# Designing a nanobody against a Corynebacterium acyl carrier protein

A tryptophan sits at one side of this mostly helical site, next to a hydrophobic patch bordered by charged side chains. The target is a putative acyl carrier protein from Corynebacterium, and the binder is a nanobody.

Target sequence: MELSQRLDLGKLGLDATTSDEPAPLEGDTMAQLAGLLVQVGAVEDADEISGTDTLDSLGVDSLTRIELAVRVEEQFGVQIDEGLWNSWATLSDAAAHLDQNSSP

Starting nanobody: QVQLVESGGGLAQAGGSLRLSCAASGRTISNYIMAWFRQPPGKEREFVAAGAASSGFRYYADSVKGRFTISRDNAKNTVYLQMNSLKPEDTAVYYCAARERLSGGYYEYLDYWGQGTQVTVSS

In silico complex, binder last:
Amino acid sequence: MELSQRLDLGKLGLDATTSDEPAPLEGDTMAQLAGLLVQVGAVEDADEISGTDTLDSLGVDSLTRIELAVRVEEQFGVQIDEGLWNSWATLSDAAAHLDQNSSP
Amino acid sequence: QVQLVESGGGLAQAGGSLRLSCAASGRTISNYIMAWFRQPPGKEREFVAAGAASSGFRYYADSVKGRFTISRDNAKNTVYLQMNSLKPEDTAVYYCAARERLSGGYYEYLDYWGQGTQVTVSS
């Protein structure tokens, strides 16, 4: 219960934005990926994201990558194994695959 | 609070195998991302492996792919690292880590670390 989580007992606005059931992400696949990156704390604003970004260029640590992968599976109805994950060099690569293979 | 205690370290020969255990207490690990990190002598701590609770997804550092396997036994509240084909460069203190997924679209996390177990691989 430290500062990074310490925001809290009934945190004002954060409770409104942090309900136990996050709202479905909207927009095209890239917009949805950007929203997931915000949800996992990789970026503060979806507008910071470009299709040429990589998880390395965004500074996403290894534990956050696991959470992101799980959220991608949940959002797009796909299964991700390590081979598929590693085949996505950029966010555009991921979006292209998800466009063709998701079943939301 | 979850507490993590690693065990199973020790001396192995190159080409050998060891299985590390991370016993968790205080809370069940069923909803945690579980991971292993290591700190080689004189070097920074580095990522080894991680796995999600609710998914079959596992992620490994390139240096250990195909040789190490992370797994968990929720009934024993324990996570494992099976280390095969050991090399001298695998010598390190190995740390178990857990990250609790906080609910909602809120990106705040709590990370928990064990005290580490020494693995030494001789040539």

The structures and the changes in binding all come from computation on predicted interfaces, not from measurement. Numbering runs sequentially along each chain, without an antibody scheme. Every substitution is in the nanobody, and each design is built on and compared with the best design so far, initially the starting sequence.

## 1. R99→M and G105→N

In CDR3, R99 forms a salt bridge with target D61 and rests against L63, while G105 grazes target T17, S19, P22 and Q39. Predicted affinity decreases, and the model finds no reliable binding position. Methionine cannot keep the salt bridge, which may matter, although the glycine's replacement could also be responsible.

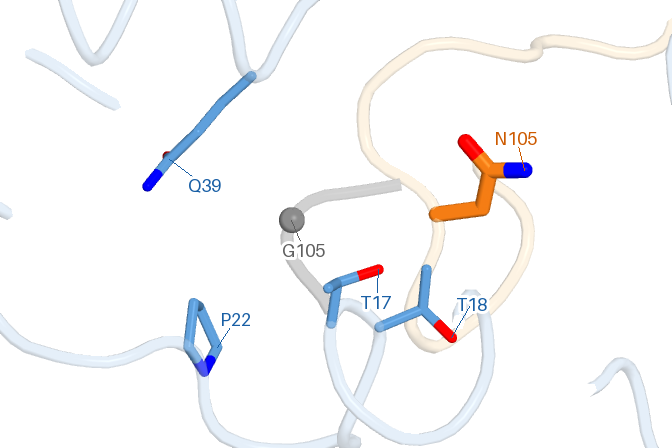
G105→N near target T17, T18, P22 and Q39, with the old side chain gray, the new one orange and target residues blue. Each close-up shows one of several predicted models, with close polar atoms joined by dashes; some don't hold up in repeat predictions, and the text doesn't count them.

## 2. F57→Y and G104→R

F57 in CDR2 lies against target I66, A69, I80, D81 and W85, and G104 in CDR3 makes a backbone hydrogen bond with target S19. Predicted affinity is about the same, so neither substitution is kept.

The pose shifts. Y57 covers much the same patch, exchanging D81 for E82, and R104 gains a salt bridge with target E74 and a backbone hydrogen bond to R71. Binder Y107 pairs its backbone with target Q39, but binder R101 stops packing against E67. Gains and losses may cancel.

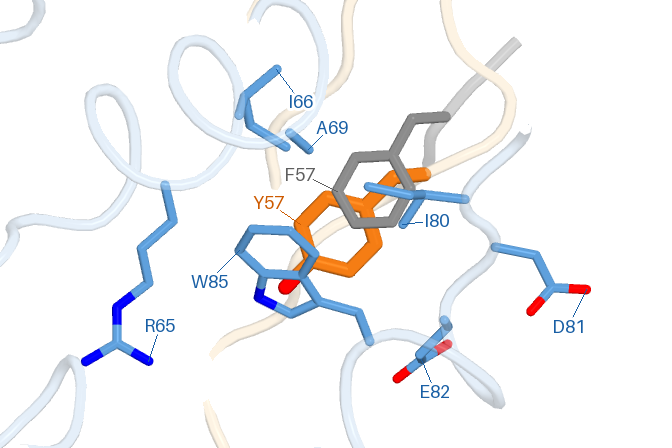
F57→Y among target I66, A69, I80, D81, E82 and W85.

## 3. I33→P and A50→T

I33 in CDR1 touches target I66 and E67, and A50 in CDR2 also meets I66. The pair underperforms in silico, leaving no trustworthy pose. Proline could distort the backbone, or threonine could put a hydroxyl against a hydrophobic surface.

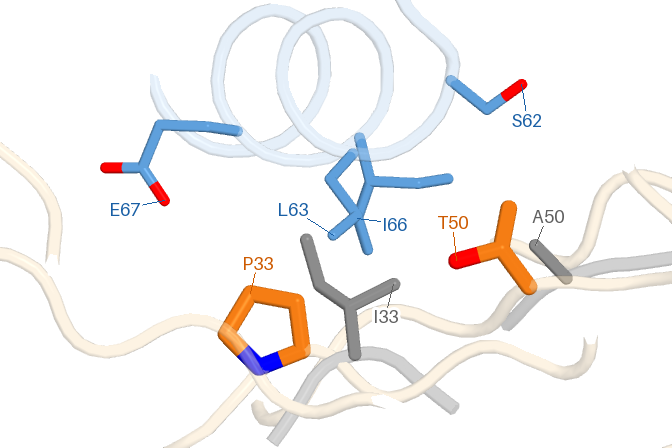
I33→P and A50→T facing target S62, L63, I66 and E67.

## 4. A52→N and Y109→N

A52 in CDR2 only brushes target I66 and V70, as Y109 in CDR3 does target V40 and E67. The modelled interaction gets weaker, and the binder's placement becomes uncertain. Such light contacts explain little, though a polar amide may be a poor neighbour for I66 and V70.

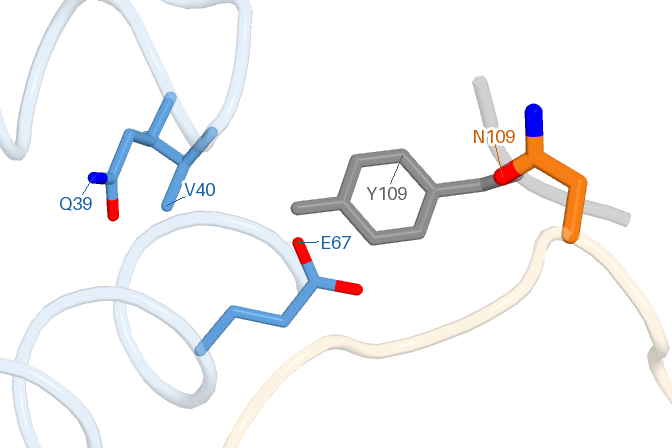
Y109→N near target Q39, V40 and E67.

## 5. F57→N and Y107→T

F57 covers the target patch around I66, I80 and W85, while Y107 in CDR3 lies on target Q39, V40 and G41. Replacing both rings is predicted to be harmful, and no dependable complex emerges. Asparagine is probably too small and polar to cover that patch, but this pair cannot separate the two effects.

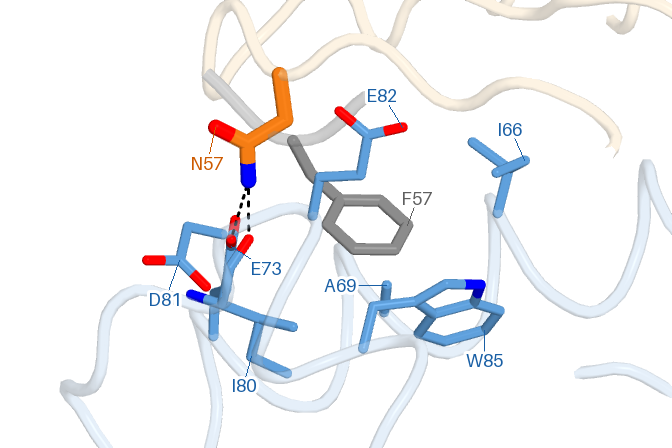
F57→N beside target I66, A69, I80 and W85.

## 6. A50→I and R101→Q

A50 contacts target I66. R101 in CDR3 packs against target E67 and forms salt bridges with E67 and E74, despite the nearby positive charge of target R71. Predicted affinity falls, with no convincing pose. Glutamine removes that repulsion but also the salt bridges, and isoleucine may be too bulky for position 50.

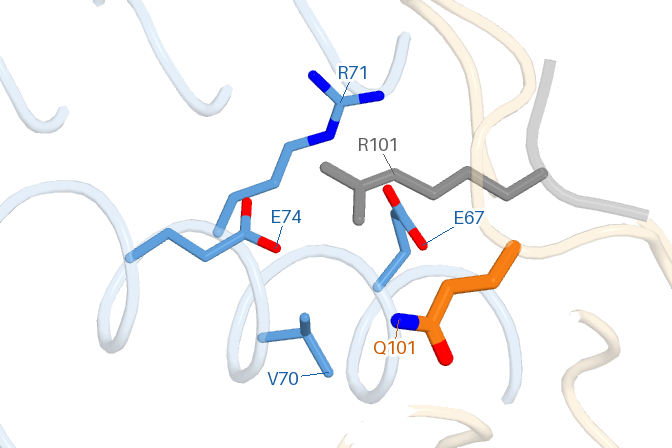
R101→Q near target E67, V70, R71 and E74.

## 7. A50→N and Y106→F

A50 sits against target I66, and Y106 in CDR3 has only a glancing contact with target Q39. This design underperforms in silico and cannot be placed with confidence. Threonine, isoleucine and asparagine at position 50 have each accompanied a decline, suggesting limited room, though none was tested alone.

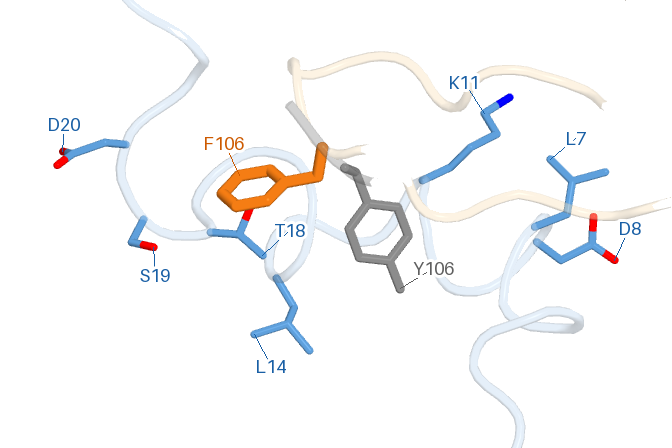
Y106→F with target L7, D8, K11, L14, T18, S19 and D20.

## 8. S55→R and S103→D

S55 in CDR2 hydrogen-bonds to target E73, whereas S103 in CDR3 has no consistent partner. The modelled interaction weakens, and no pose is well supported. Arginine could pair with a glutamate in principle, but may be too long to take serine's place. Aspartate might also be repelled by target D20.

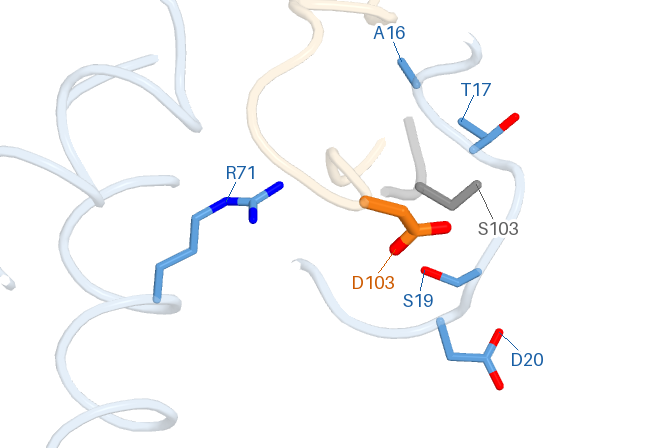
S103→D near target T17, S19, D20 and R71.

## 9. E108→D and L110→F

These CDR3 positions face the target's N-terminus, where E108 grazes R6 and L110 rests on Q5. Predicted affinity decreases, and the model does not settle on a reliable complex. These peripheral contacts offer no clear explanation.

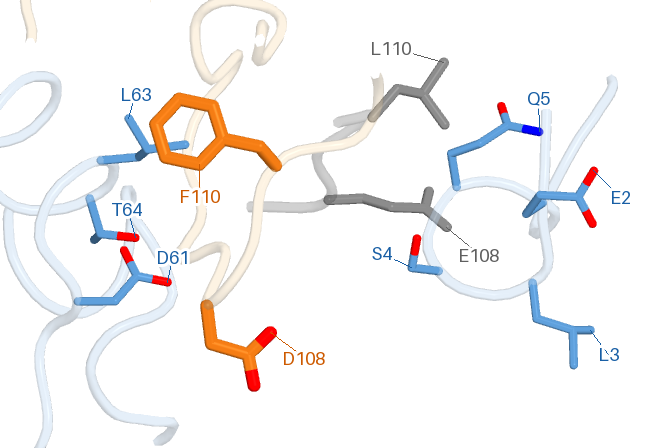
E108→D and L110→F near target L3, S4, Q5, D61 and L63.

## 10. F57→K and Y59→H

F57 spans the target's I66–I80–W85 patch. Its CDR2 neighbour Y59 touches target S62, R65, I66 and W85 and hydrogen-bonds to R65. The substitutions are predicted to be harmful, with no credible binding position. Lysine and the smaller, more polar histidine probably cover this surface less well than the original rings.

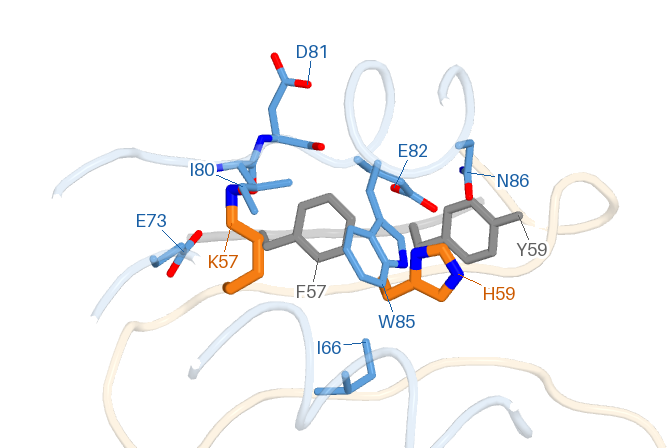
F57→K and Y59→H around target I66, I80, E82 and W85.

## 11. S55→N and G104→H

S55 supplies the hydrogen bond to target E73, and G104 the backbone bond to target S19. The modelled interaction gets weaker and the pose is unreliable. Position 104 accepted arginine in design 2, so bulk there is not an obvious cause. With design 8, this hints that position 55 prefers its short serine.

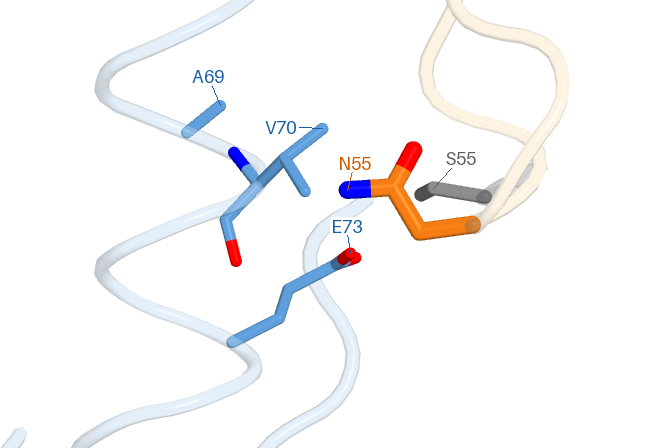
S55→N beside target A69, V70 and E73.

## 12. Y59→F and E108→Q

Y59 packs beside target W85 and hydrogen-bonds to R65, while E108 just reaches target R6. The pair is predicted to be harmless but brings no advantage, so it is not carried forward.

In a shifted pose, F59 keeps target S62, R65 and I66 but loses W85 and the hydrogen bond. Q108 has no steady partner. Binder Y106 settles onto target Q39, and binder R101 loses its packing on E67. The ring at 59 appears more important than its hydroxyl.

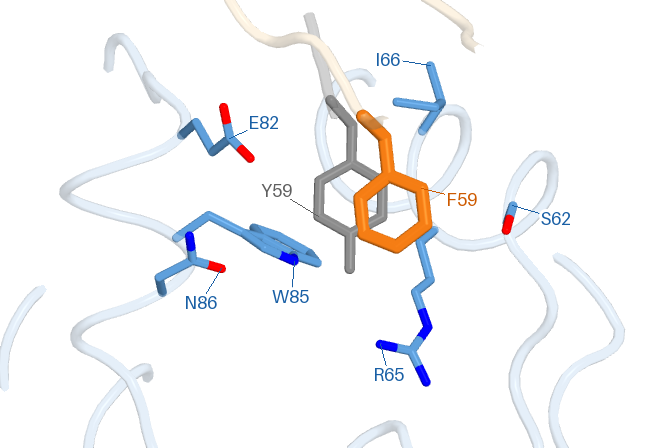
Y59→F among target S62, R65, I66 and W85.

## 13. Y107→T and L110→N

Y107 lies across target Q39, V40 and G41, and L110 touches target Q5. Predicted affinity is essentially unchanged, and the starting sequence stays in place.

The binder shifts, with T107 still touching Q39 and V40, N110 making no lasting contact, and R101 no longer packing on target E67. Since threonine is tolerated at 107 here, F57→N becomes the likelier cause of the decline in design 5.

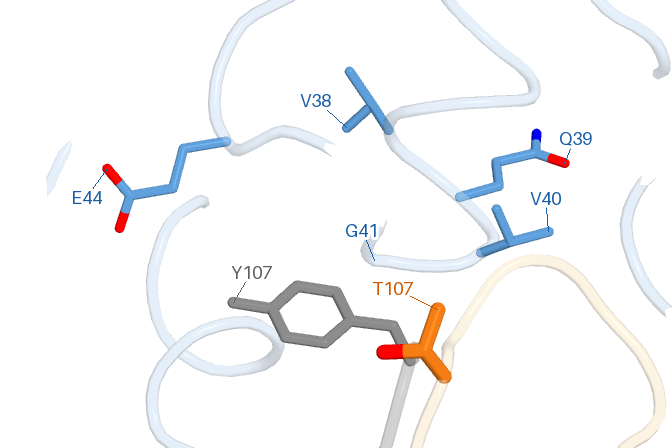
Y107→T next to target V38, Q39, V40 and G41.

## 14. I33→V and S103→Q

I33 contacts target I66 and E67, while S103 has no regular contact. The design performs about equally in silico and is set aside. V33 keeps I66 but lets go of E67, and Q103 reaches target D20. A slightly smaller hydrophobic residue seems sufficient at 33.

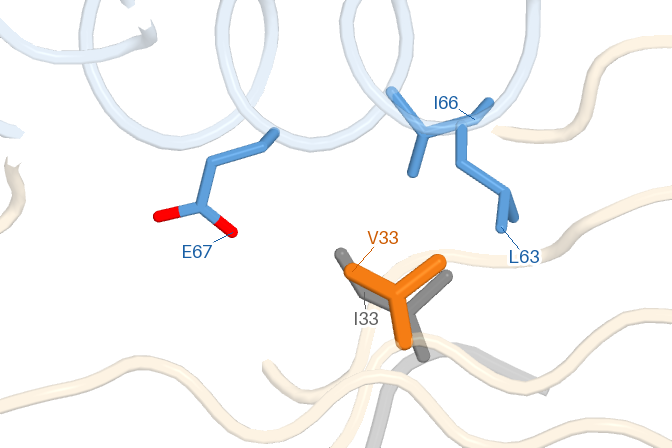
I33→V facing target L63, I66 and E67.

## 15. G56→V and S103→L

Neither G56 in CDR2 nor S103 in CDR3 has a steady contact with the target. Predicted affinity increases, making this the best design so far, and both substitutions carry forward.

The pose shifts and V56 packs against target Q79, while L103 still has no consistent partner. Valine plausibly extends the surface buried beside binder F57, but leucine could contribute indirectly through the shape of CDR3.

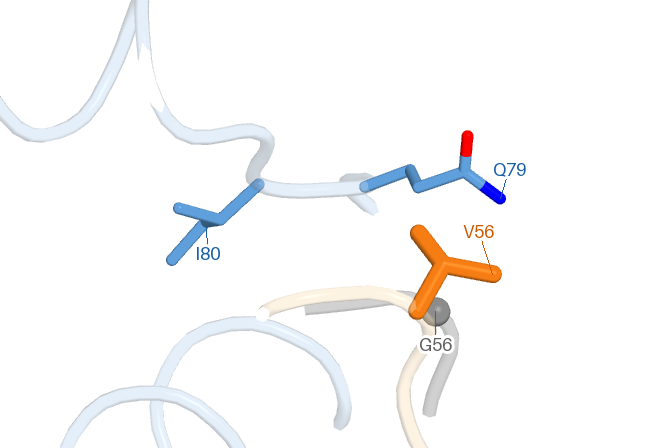
G56→V beside target Q79 and I80.

## 16. G105→P and Y107→H

In the pose inherited from design 15, G105 makes a backbone hydrogen bond to target R71. Y107 pairs its backbone with target Q39 and packs against V40, T64 and E67. The combination underperforms in silico.

P105 touches target P22 but lacks the bond to R71. H107 contacts only V40 and G41, and binder R99 loses its salt bridge with target D61 and its hydrogen bond to T64. CDR3 seems less well anchored, though either substitution could be the cause.

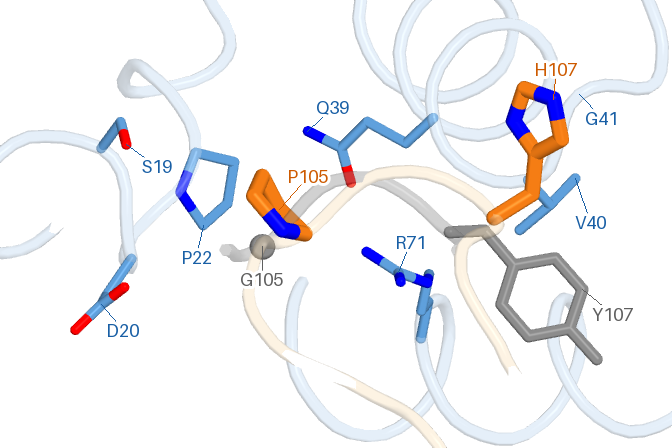
Y107→H and G105→P near target P22, Q39, V40, G41 and R71.

## 17. A52→I and G105→P

Again starting from design 15, A52 brushes target I66 and V70, and G105 bonds through its backbone to target R71. The modelled interaction gets much stronger. This becomes the best design so far, and both substitutions are kept.

I52 packs on I66, and P105 meets target P22 while preserving the R71 bond. Binder F47 gains target L63 and V56 gains D81, whereas binder I33, F57 and Y59 lose their respective contacts with E67, D81 and I66. Isoleucine probably fills hydrophobic space and proline may stiffen the loop, but their shares are unknown. Proline's success here casts suspicion on the histidine in design 16.

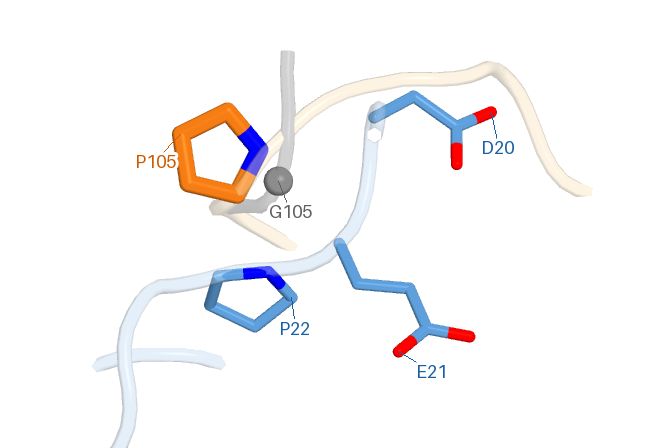
G105→P beside target D20, E21 and P22.

## 18. L103→E and Y107→H

In design 17, L103 rests against target D20, and Y107 holds its backbone bond to target Q39 and its packing on V40, T64 and E67. Predicted affinity decreases sharply.

The pose shifts, leaving E103 barely in reach of D20, whose charge may repel it. H107 touches Q39 and hydrogen-bonds to its backbone but loses the wider packing. Binder A35 and F47 leave target L63, and P105 leaves P22. Binder Y59 regains I66, but R101 comes close to the like-charged target R71. The disruption evidently spreads well beyond the substituted positions.

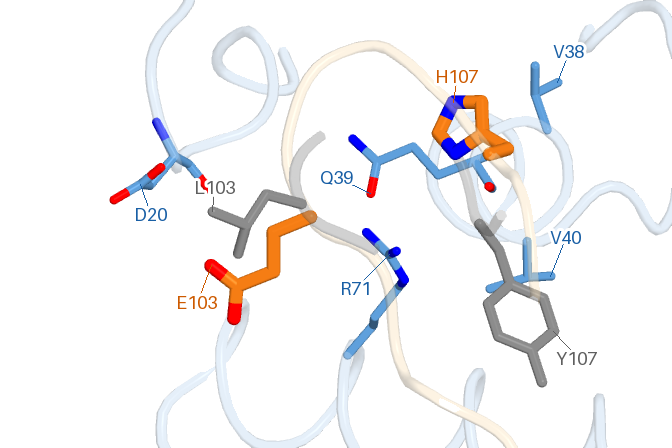
Y107→H and L103→E near target D20, Q39, V40 and R71.

## 19. V56→G and Y107→H

V56 packs on target Q79 and D81, and Y107 spans target Q39, V40, T64 and E67. This pair is predicted to be very harmful relative to design 17.

In the shifted pose, G56 has no steady contact and H107 touches only target G41. Binder I33, F57 and Y59 recover E67, D81 and I66, but I52 loses I66, and A35 and F47 lose L63. Every design with H107 declines, suggesting that histidine cannot reproduce tyrosine's packing, although losing the valine may add to the effect.

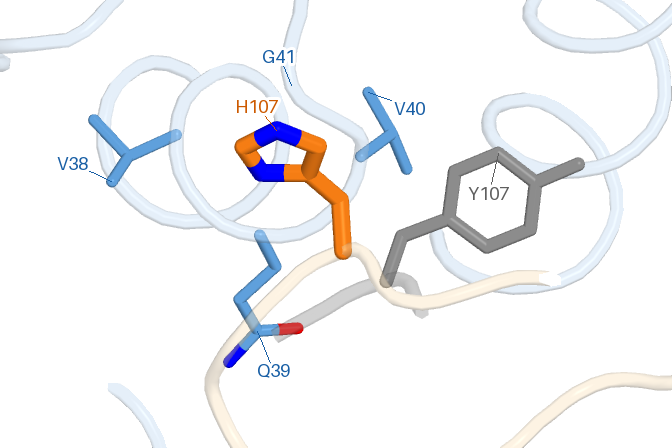
Y107→H near target V38, Q39, V40 and G41.

## What this target wants from a binder

The best design overall is design 17, carrying A52→I, G56→V, S103→L and G105→P. Its predicted affinity is far higher than that of the starting nanobody, and its modelled interface is moderately confident.

Final nanobody: QVQLVESGGGLAQAGGSLRLSCAASGRTISNYIMAWFRQPPGKEREFVAAGIASSVFRYYADSVKGRFTISRDNAKNTVYLQMNSLKPEDTAVYYCAARERLLGPYYEYLDYWGQGTQVTVSS

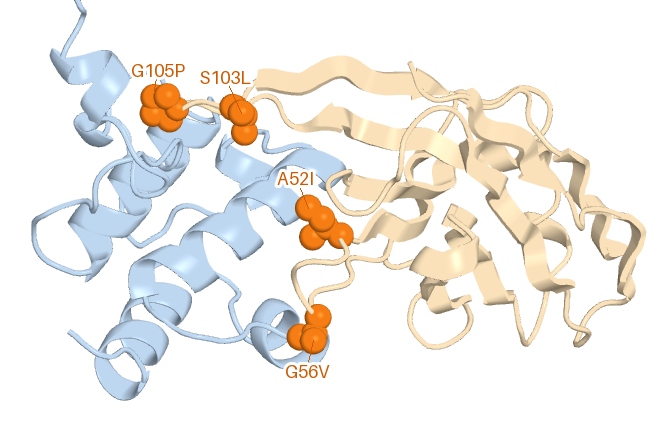
The whole final complex, with the target pale blue, the binder pale orange and the side chains that differ from the start as orange spheres.

The predictions favor hydrophobic coverage of the target's L63 and I66. Binder A35, F37, F47 and R99 surround L63, while I33, A50, I52 and F57 meet I66. Position 50 seems best left as alanine, whereas 52 accommodates isoleucine. Aromatic rings at 57 and 59 suit the surface around target W85, with phenylalanine or tyrosine tolerated at either, and V56 extends the contact to target Q79 and D81.

Around that core, the models favor keeping binder S55 for its hydrogen bond to target E73 and binder R101 for its salt bridge with E67. In CDR3, they favor leucine at 103 against target D20, proline at 105 against P22, and tyrosine at 107 across Q39, V40, T64 and E67.

The predictions argue against asparagine or lysine at 57, larger residues at 50 or 55, acidic residues at 103, and histidine at 107. Because every substitution came with a partner, these preferences are inferences from recurring patterns rather than isolated effects.